Client: An exposed tyrosine, paired with another along a strand, marks my site on small ribosomal subunit protein bS6 from unclassified Akkermansia.

The target is: MAIIAPYLPARCVPFARHISNYNKTMRNYEALIVFNMKGTETTVEELINSVAATMKEEGADITATENVGRREFAYESHHLAAGQYVTYTFTADPSAIKTIRERLRLNPQIHLQYYKLIG

My starting minibinder is: MSLREEREEIIRKMKEYFGDRIEIFVEGDTIEVRGVSFEELLEGLEEVKDAKLYDAMVREDKNGNPSINFFRKRQ

Predicted starting complex, target first:
């Protein structure tokens, strides 16, 4: 039978009903951050750590960081500058992602931000 | 399934999930989907998480404009 949850009293909702939406607010994300290293004395390591600190301040729990290295974008990505690619695997509340994105958008060294859910 | 076939399936799934609220741009082997919020795009990625030949992520530019970007998987 289809999922029919709305007729359970809110006060008596089974734990299983809330696993995906309520009792588990943290979700697993992967972020790919593309840094523009032109015109800066800041090292890649300092930039990596700065982004990690921002994520942690907003409540993210970083489980992995990978410095992918300099990448030429595939030519089908058109006119994208080469950049330093770093991936962060982390858990966070979805609301924290909004704040993280906003804070990172203010960073002039961050060219692009990419995100996906991984679990 | 070929790259073209999976591309067409991805497009079909995105239209099914989002309806008329999105625009889909195809350039070469890449697909870009935009027109709804970052959070909606993230959820829509779940519809295509089983893709074999494409990777996908939600991109955000310096102006905060979000889109799903589908890329050919690395070999």
């Amino acid at each position: 039978m289809a999922i029919i949850a709305p007729y359970l009293p809110a006060r008596c909702v089974p734990f299983a009903r809330h696993i995906s939406n309520y009792n588990k607010t943290m979700r697993n994300y992967e972020a790919l951050i593309v840094f523009n290293m032109k015109g800066t004395e800041t090292t890649v390591e300092e930039l990596i750590n700065s982004v990690a600190a921002t994520m942690k301040e907003e409540g993210a729990d970083i489980t992995a960081t990978e410095n992918v290295g300099r990448r030429e974008f595939a030519y089908e990505s058109h006119h994208l500058a080469a950049g330093q690619y770093v991936t962060y695997t982390f858990t966070a509340d979805p609301s924290a992602i909004k704040t993280i994105r906003e804070r990172l958008r203010l960073n002039p060294q961050i060219h692009l931000q990419y995100y996906k859910l991984i679990g | 399934m070929s790259l073209r076939e999976e591309r067409e399936e991805i497009i079909r799934k995105m239209k099914e999930y989002f309806g008329d609220r999105i625009e889909i741009f195809v350039e070469g082997d890449t697909i870009e989907v935009r027109g709804v919020s970052f959070e909606e795009l993230l959820e829509g990625l779940e519809e295509v998480k089983d893709a074999k030949l494409y990777d996908a992520m939600v991109r955000e530019d310096k102006n905060g404009n979000p889109s799903i970007n589908f890329f050919r998987k690395r070999q």

Consultant: All structures and outcomes here are model predictions, untested by experiment. Each variant is compared with the parent sequence, the best design so far. Edited residues belong to the binder, and their contact partners to the target.

Client: What about F38W with L45E? In the second helix, Phe38 rests against the target's Ile97, Arg101 and Tyr115, and Leu45 against Lys116.

Consultant: The pair is predicted to impair binding sharply. Both keep their partners, but binder Glu60 loses its backbone hydrogen bond to target Gln113. The bulkier ring or the new charge may disturb the fit.

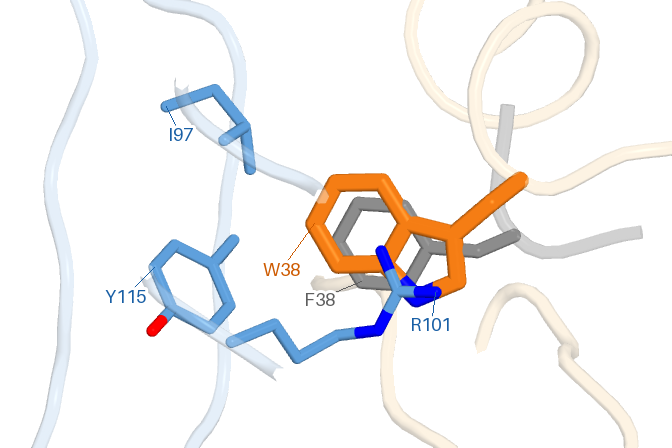
F38W beside target Ile97, Arg101 and Tyr115, with the old side chain gray, the new one orange and target residues blue. In every panel, a dashed line is a polar contact in that particular model; a bond that most other predictions lack is treated as absent in the text.

Client: And N69E? Asn69, on the fourth strand, has no lasting target contact.

Consultant: This edit is predicted to diminish binding. Glu69 hydrogen-bonds to Tyr114, but binder Glu60 loses its backbone bond and its packing against Arg101, perhaps outweighing the gain.

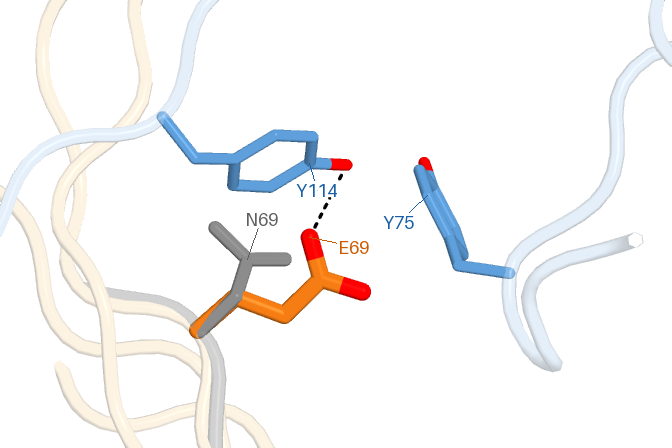
N69E with target Tyr75 and Tyr114.

Client: Suppose I combine L42I and E60W. Leu42 lies against Tyr115, Lys116 and Leu117, while Glu60 forms salt bridges with Arg101 and Arg105.

Consultant: That is predicted to impair binding severely, and no reliable placement emerges. Tryptophan cannot pair with arginines as a carboxylate does, though isoleucine's branching could also be responsible.

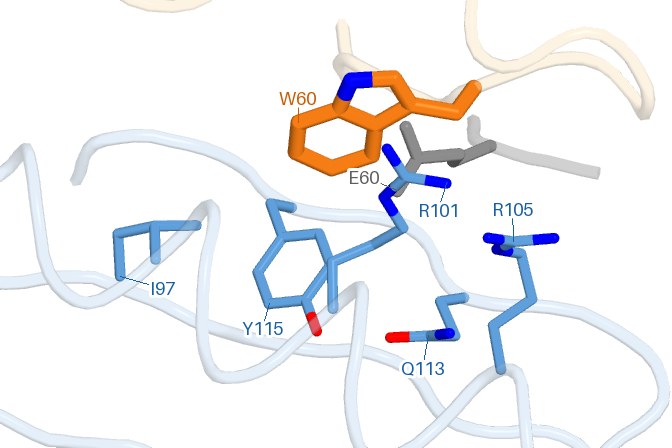
E60W among target Ile97, Arg101, Arg105, Gln113 and Tyr115.

Client: What of L42R, at that same leucine, with D61A? Asp61 only grazes Arg105.

Consultant: Again the variant is predicted to diminish binding greatly, leaving its position uncertain. Arginine plausibly sits poorly in a greasy contact beside target Lys116, but its effect is not separable from the alanine's.

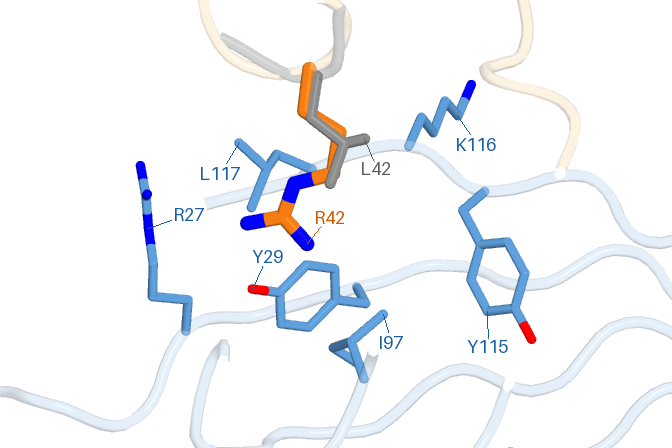
L42R overlaid on the earlier pose, near target Tyr115, Lys116 and Leu117.

Client: How does F70L fare? Phe70, on the fourth strand, makes no consistent target contact.

Consultant: It is predicted to improve binding, so F70L enters the parent sequence. Leu70 merely brushes Ala74, but the binder shifts. Its Asn69 now meets Tyr114, its Phe71 meets Leu32, and its Asp55 pairs with Lys116, while a few other contacts lapse. The benefit probably comes from this reseating.

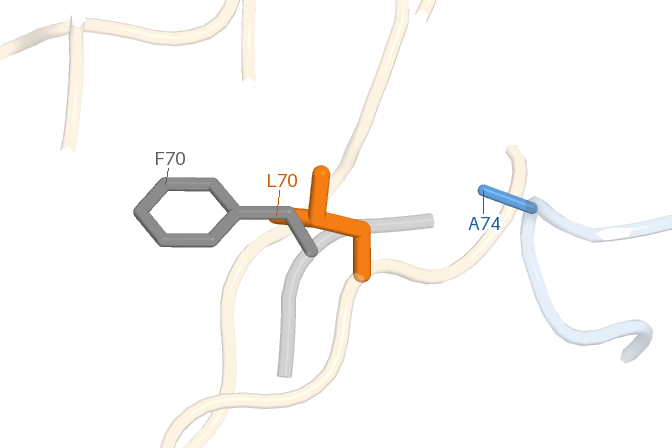
F70L next to target Ala74.

Client: Next door, Phe71 nestles against Leu32, Phe73 and Tyr114. What does F71T do?

Consultant: The edit is predicted to impair binding heavily. Thr71 holds no steady contact, the binder moves, and its Glu43 loses a salt bridge to Arg27. Threonine seems too small to fill this hydrophobic patch.

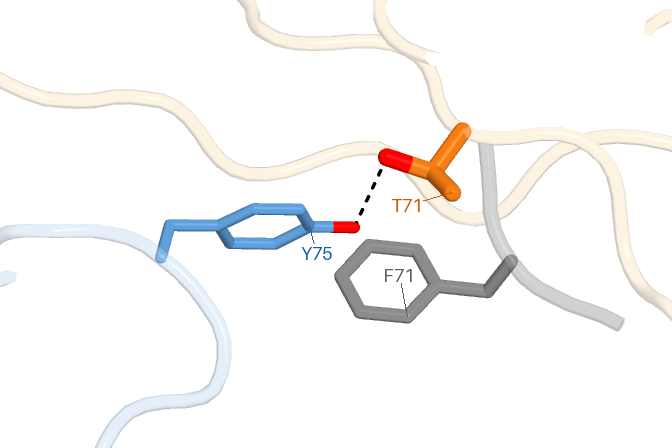
F71T near target Tyr75, with the old binder overlaid on the new pose.

Client: And F71S, replacing the same ring, with Y54H? Tyr54 has no regular partner.

Consultant: Together they are predicted to diminish binding. Neither new residue engages the target steadily. Losing the ring's packing is the likely cost, although histidine may contribute.

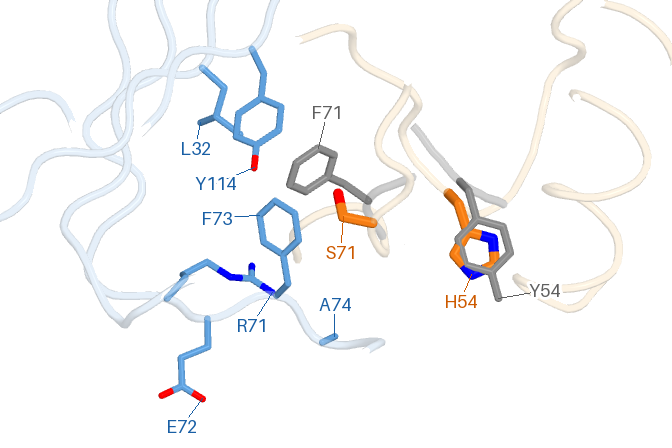
F71S and Y54H with target Leu32, Phe73, Ala74 and Tyr114.

Client: Consider R7M with R59Y. Arg7, in the first helix, skims Tyr75, and Arg59, on the third strand, leans on Tyr114.

Consultant: Predicted binding is essentially unchanged, and the parent sequence stays. Met7 makes no steady contact, while Tyr59 still lies against Tyr114, suggesting that this contact needs no positive charge.

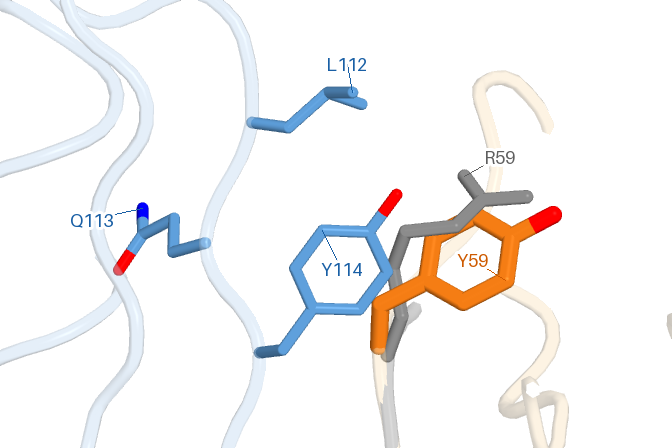
R59Y alongside target Leu112, Gln113 and Tyr114.

Client: What about M57Y with N69E? Met57, on the third strand, touches Glu30, Leu32, Tyr114, Tyr115 and Lys116, and Asn69 now touches Tyr114.

Consultant: This variant is predicted to leave binding about the same, so neither edit is kept. Tyr57 retains the packing and hydrogen-bonds to Glu30 and Arg71, and Glu69 stays against Tyr114. Since N69E alone was unfavorable in an earlier parent sequence, it may be masking a gain.

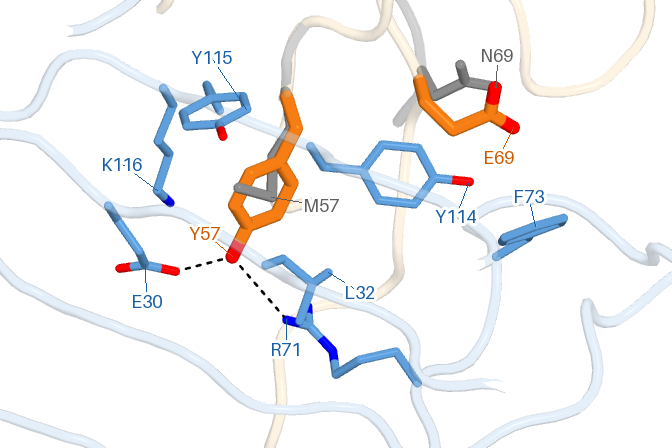
M57Y and N69E around target Glu30, Leu32, Arg71 and Tyr114.

Client: Take V58L with F71I. Val58 pairs backbone to backbone with Tyr115, and Phe71 covers Leu32, Phe73 and Tyr114.

Consultant: These edits are predicted to impair binding drastically, with no dependable pose. Valine's branched shape favors a strand, so leucine may loosen the pairing, while isoleucine lacks the broad face of a ring.

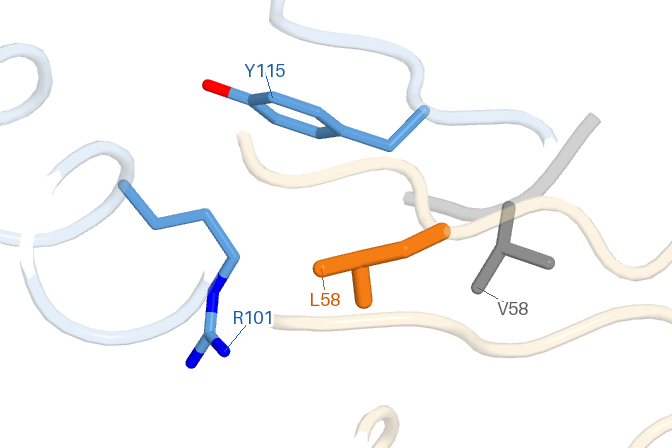
V58L near target Arg101 and Tyr115.

Client: And Y54V with L70E? Tyr54 lacks a steady partner, and Leu70 lightly touches Ala74.

Consultant: The combination is predicted to diminish binding. Neither replacement holds a contact. Binder Arg74 loses its salt bridge to target Glu66, and binder Lys49 approaches the like-charged Lys116, so the cost may be indirect.

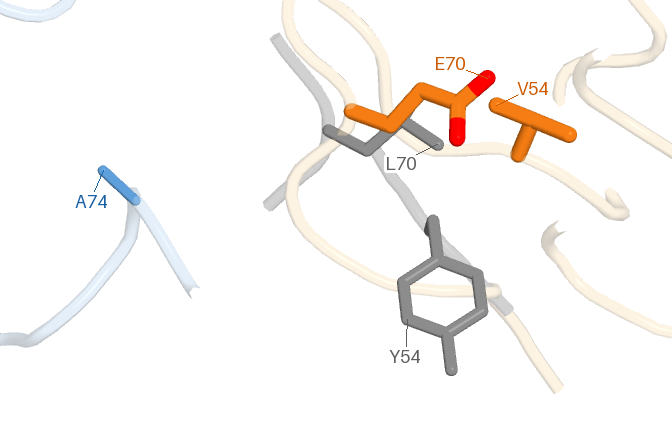
L70E and Y54V with target Ala74.

Client: What if M57Y comes with R59F? Met57 spans Glu30, Leu32 and Tyr114 through Lys116, and Arg59 rests on Tyr114.

Consultant: The pair is predicted to boost binding, and both join the parent sequence. Tyr57 keeps the packing and adds a hydrogen bond to Glu30, while Phe59 lies against Tyr114. Binder Asp29 also engages target Phe73 and the backbone of Ala74 and Tyr75. Rings plausibly suit this aromatic surface, but neither edit can take sole credit.

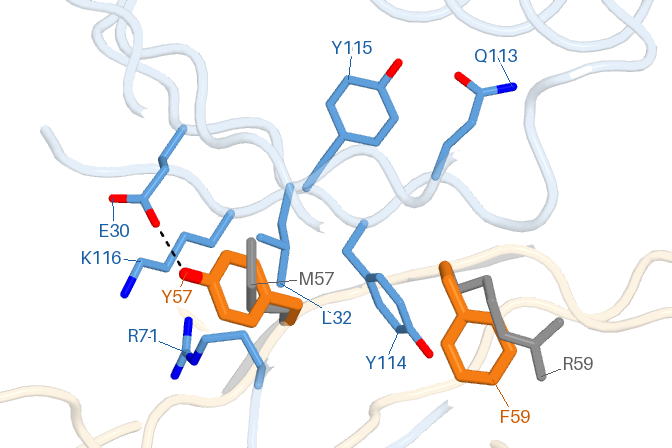
M57Y and R59F with target Glu30, Leu32, Tyr114, Tyr115 and Lys116.

Client: How about V58L with N69K? Val58 bonds to Tyr115's backbone, and Asn69 now hydrogen-bonds to Tyr114.

Consultant: This is predicted to diminish binding steeply, and the binder finds no trustworthy position. V58L is again a suspect, though lysine could also disrupt the contact with Tyr114.

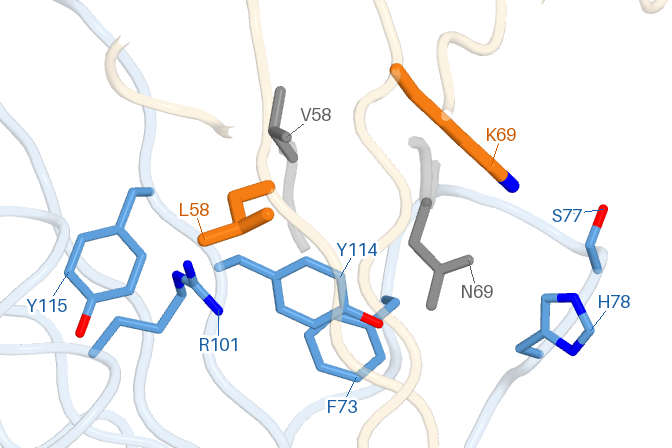
V58L and N69K with target Phe73, Arg101, Tyr114 and Tyr115.

Client: And Y57N alone? Tyr57 bonds to Glu30 and covers Leu32 and Tyr114 through Lys116.

Consultant: That edit is predicted to impair binding greatly. Asn57 reaches only Tyr114 and Lys116. This position apparently needs the reach and nonpolar surface that methionine and tyrosine share.

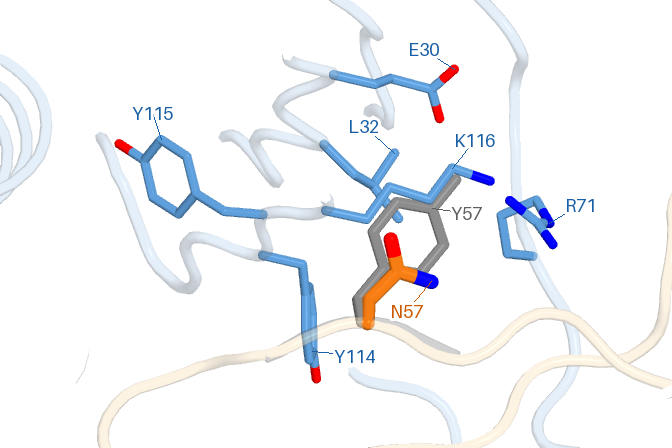
Y57N among target Glu30, Leu32, Tyr114, Tyr115 and Lys116.

Client: What happens with L3W and V58Q? Leu3, in the first helix, touches Ala74 and makes a backbone hydrogen bond with Tyr75, while Val58 pairs with Tyr115.

Consultant: They are predicted to diminish binding severely, without a credible pose. Glutamine may favor the strand less than valine, or tryptophan may crowd the target's loop.

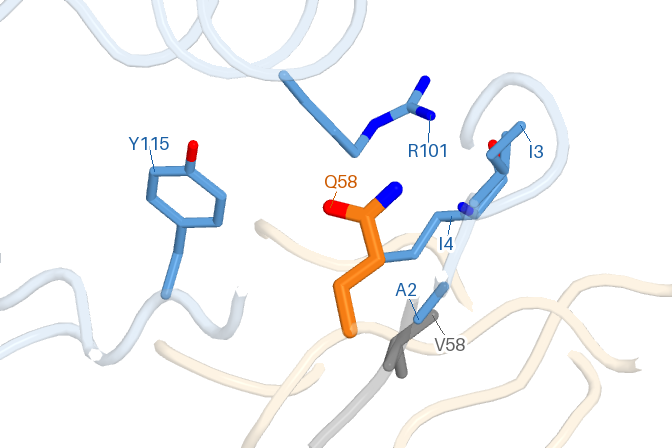
V58Q with target Ala2, Ile3, Ile4, Arg101 and Tyr115.

Client: Does F38Y matter? Phe38 currently sits against Arg101 and Tyr115.

Consultant: It is predicted to impair binding. Tyr38 keeps Arg101 but loses Tyr115, suggesting that the added hydroxyl fits poorly here.

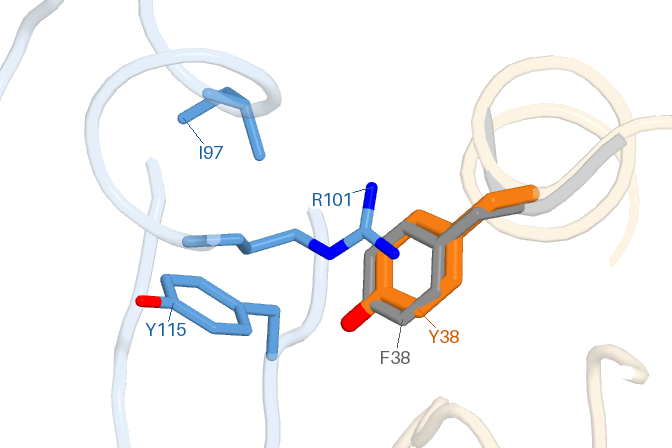
F38Y beside target Ile97, Arg101 and Tyr115.

Client: And F71E? The ring now contacts Leu32, Arg71, Glu72, Phe73 and Tyr114.

Consultant: This edit is predicted to diminish binding sharply. Binder Glu71 forms a salt bridge with target Arg71, but the ring's packing disappears and binder Asp29 loses contacts with the loop. Charge pairing seems a poor substitute for hydrophobic coverage.

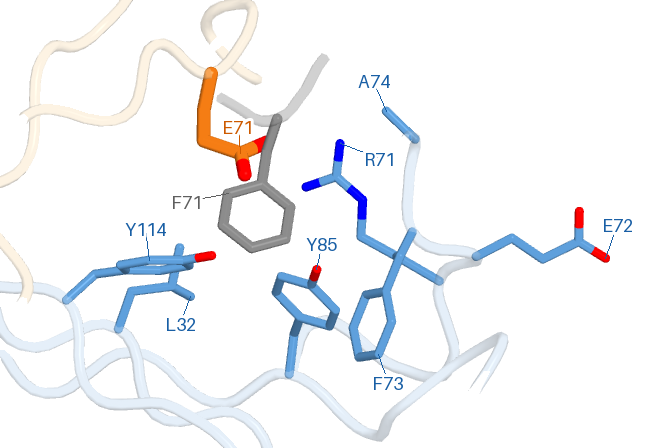
F71E among target Leu32, Arg71, Glu72, Phe73 and Tyr114.

Client: Which design comes out best, and what does this target want?

Consultant: The best carries F70L, M57Y and R59F, and is predicted to improve binding over the start.

Its sequence is: MSLREEREEIIRKMKEYFGDRIEIFVEGDTIEVRGVSFEELLEGLEEVKDAKLYDAYVFEDKNGNPSINLFRKRQ

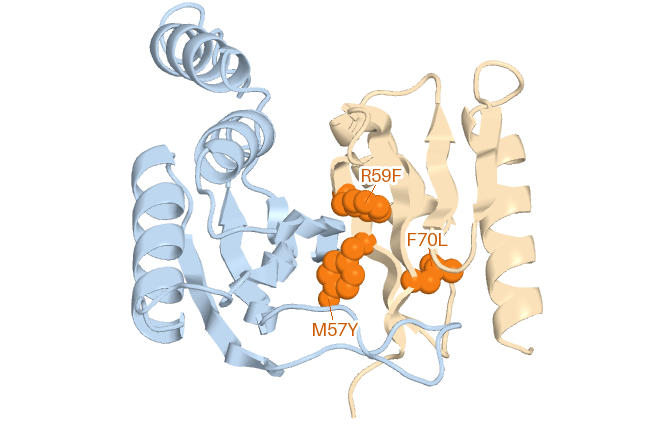
The final complex, with the target pale blue, the binder pale orange and side chains that differ from the start as orange spheres.

Consultant: The predictions favor large side chains around the target's Leu32 and Tyr114: phenylalanine at binder position 71, and tyrosine at 57, reaching Glu30, together with phenylalanine at 59. Leucine at 70 appears to help seat the binder, and plain phenylalanine suits 38, against Arg101 and Tyr115.

They also favor keeping binder Val58 for strand pairing with Tyr115, Leu42 for packing, and Glu60 facing Arg101 and Arg105, although these were changed only alongside other edits. The choices to avoid are small polar residues at 57 or 71, larger rings at 38, and new charges that gain a polar contact at the expense of packing or backbone pairing.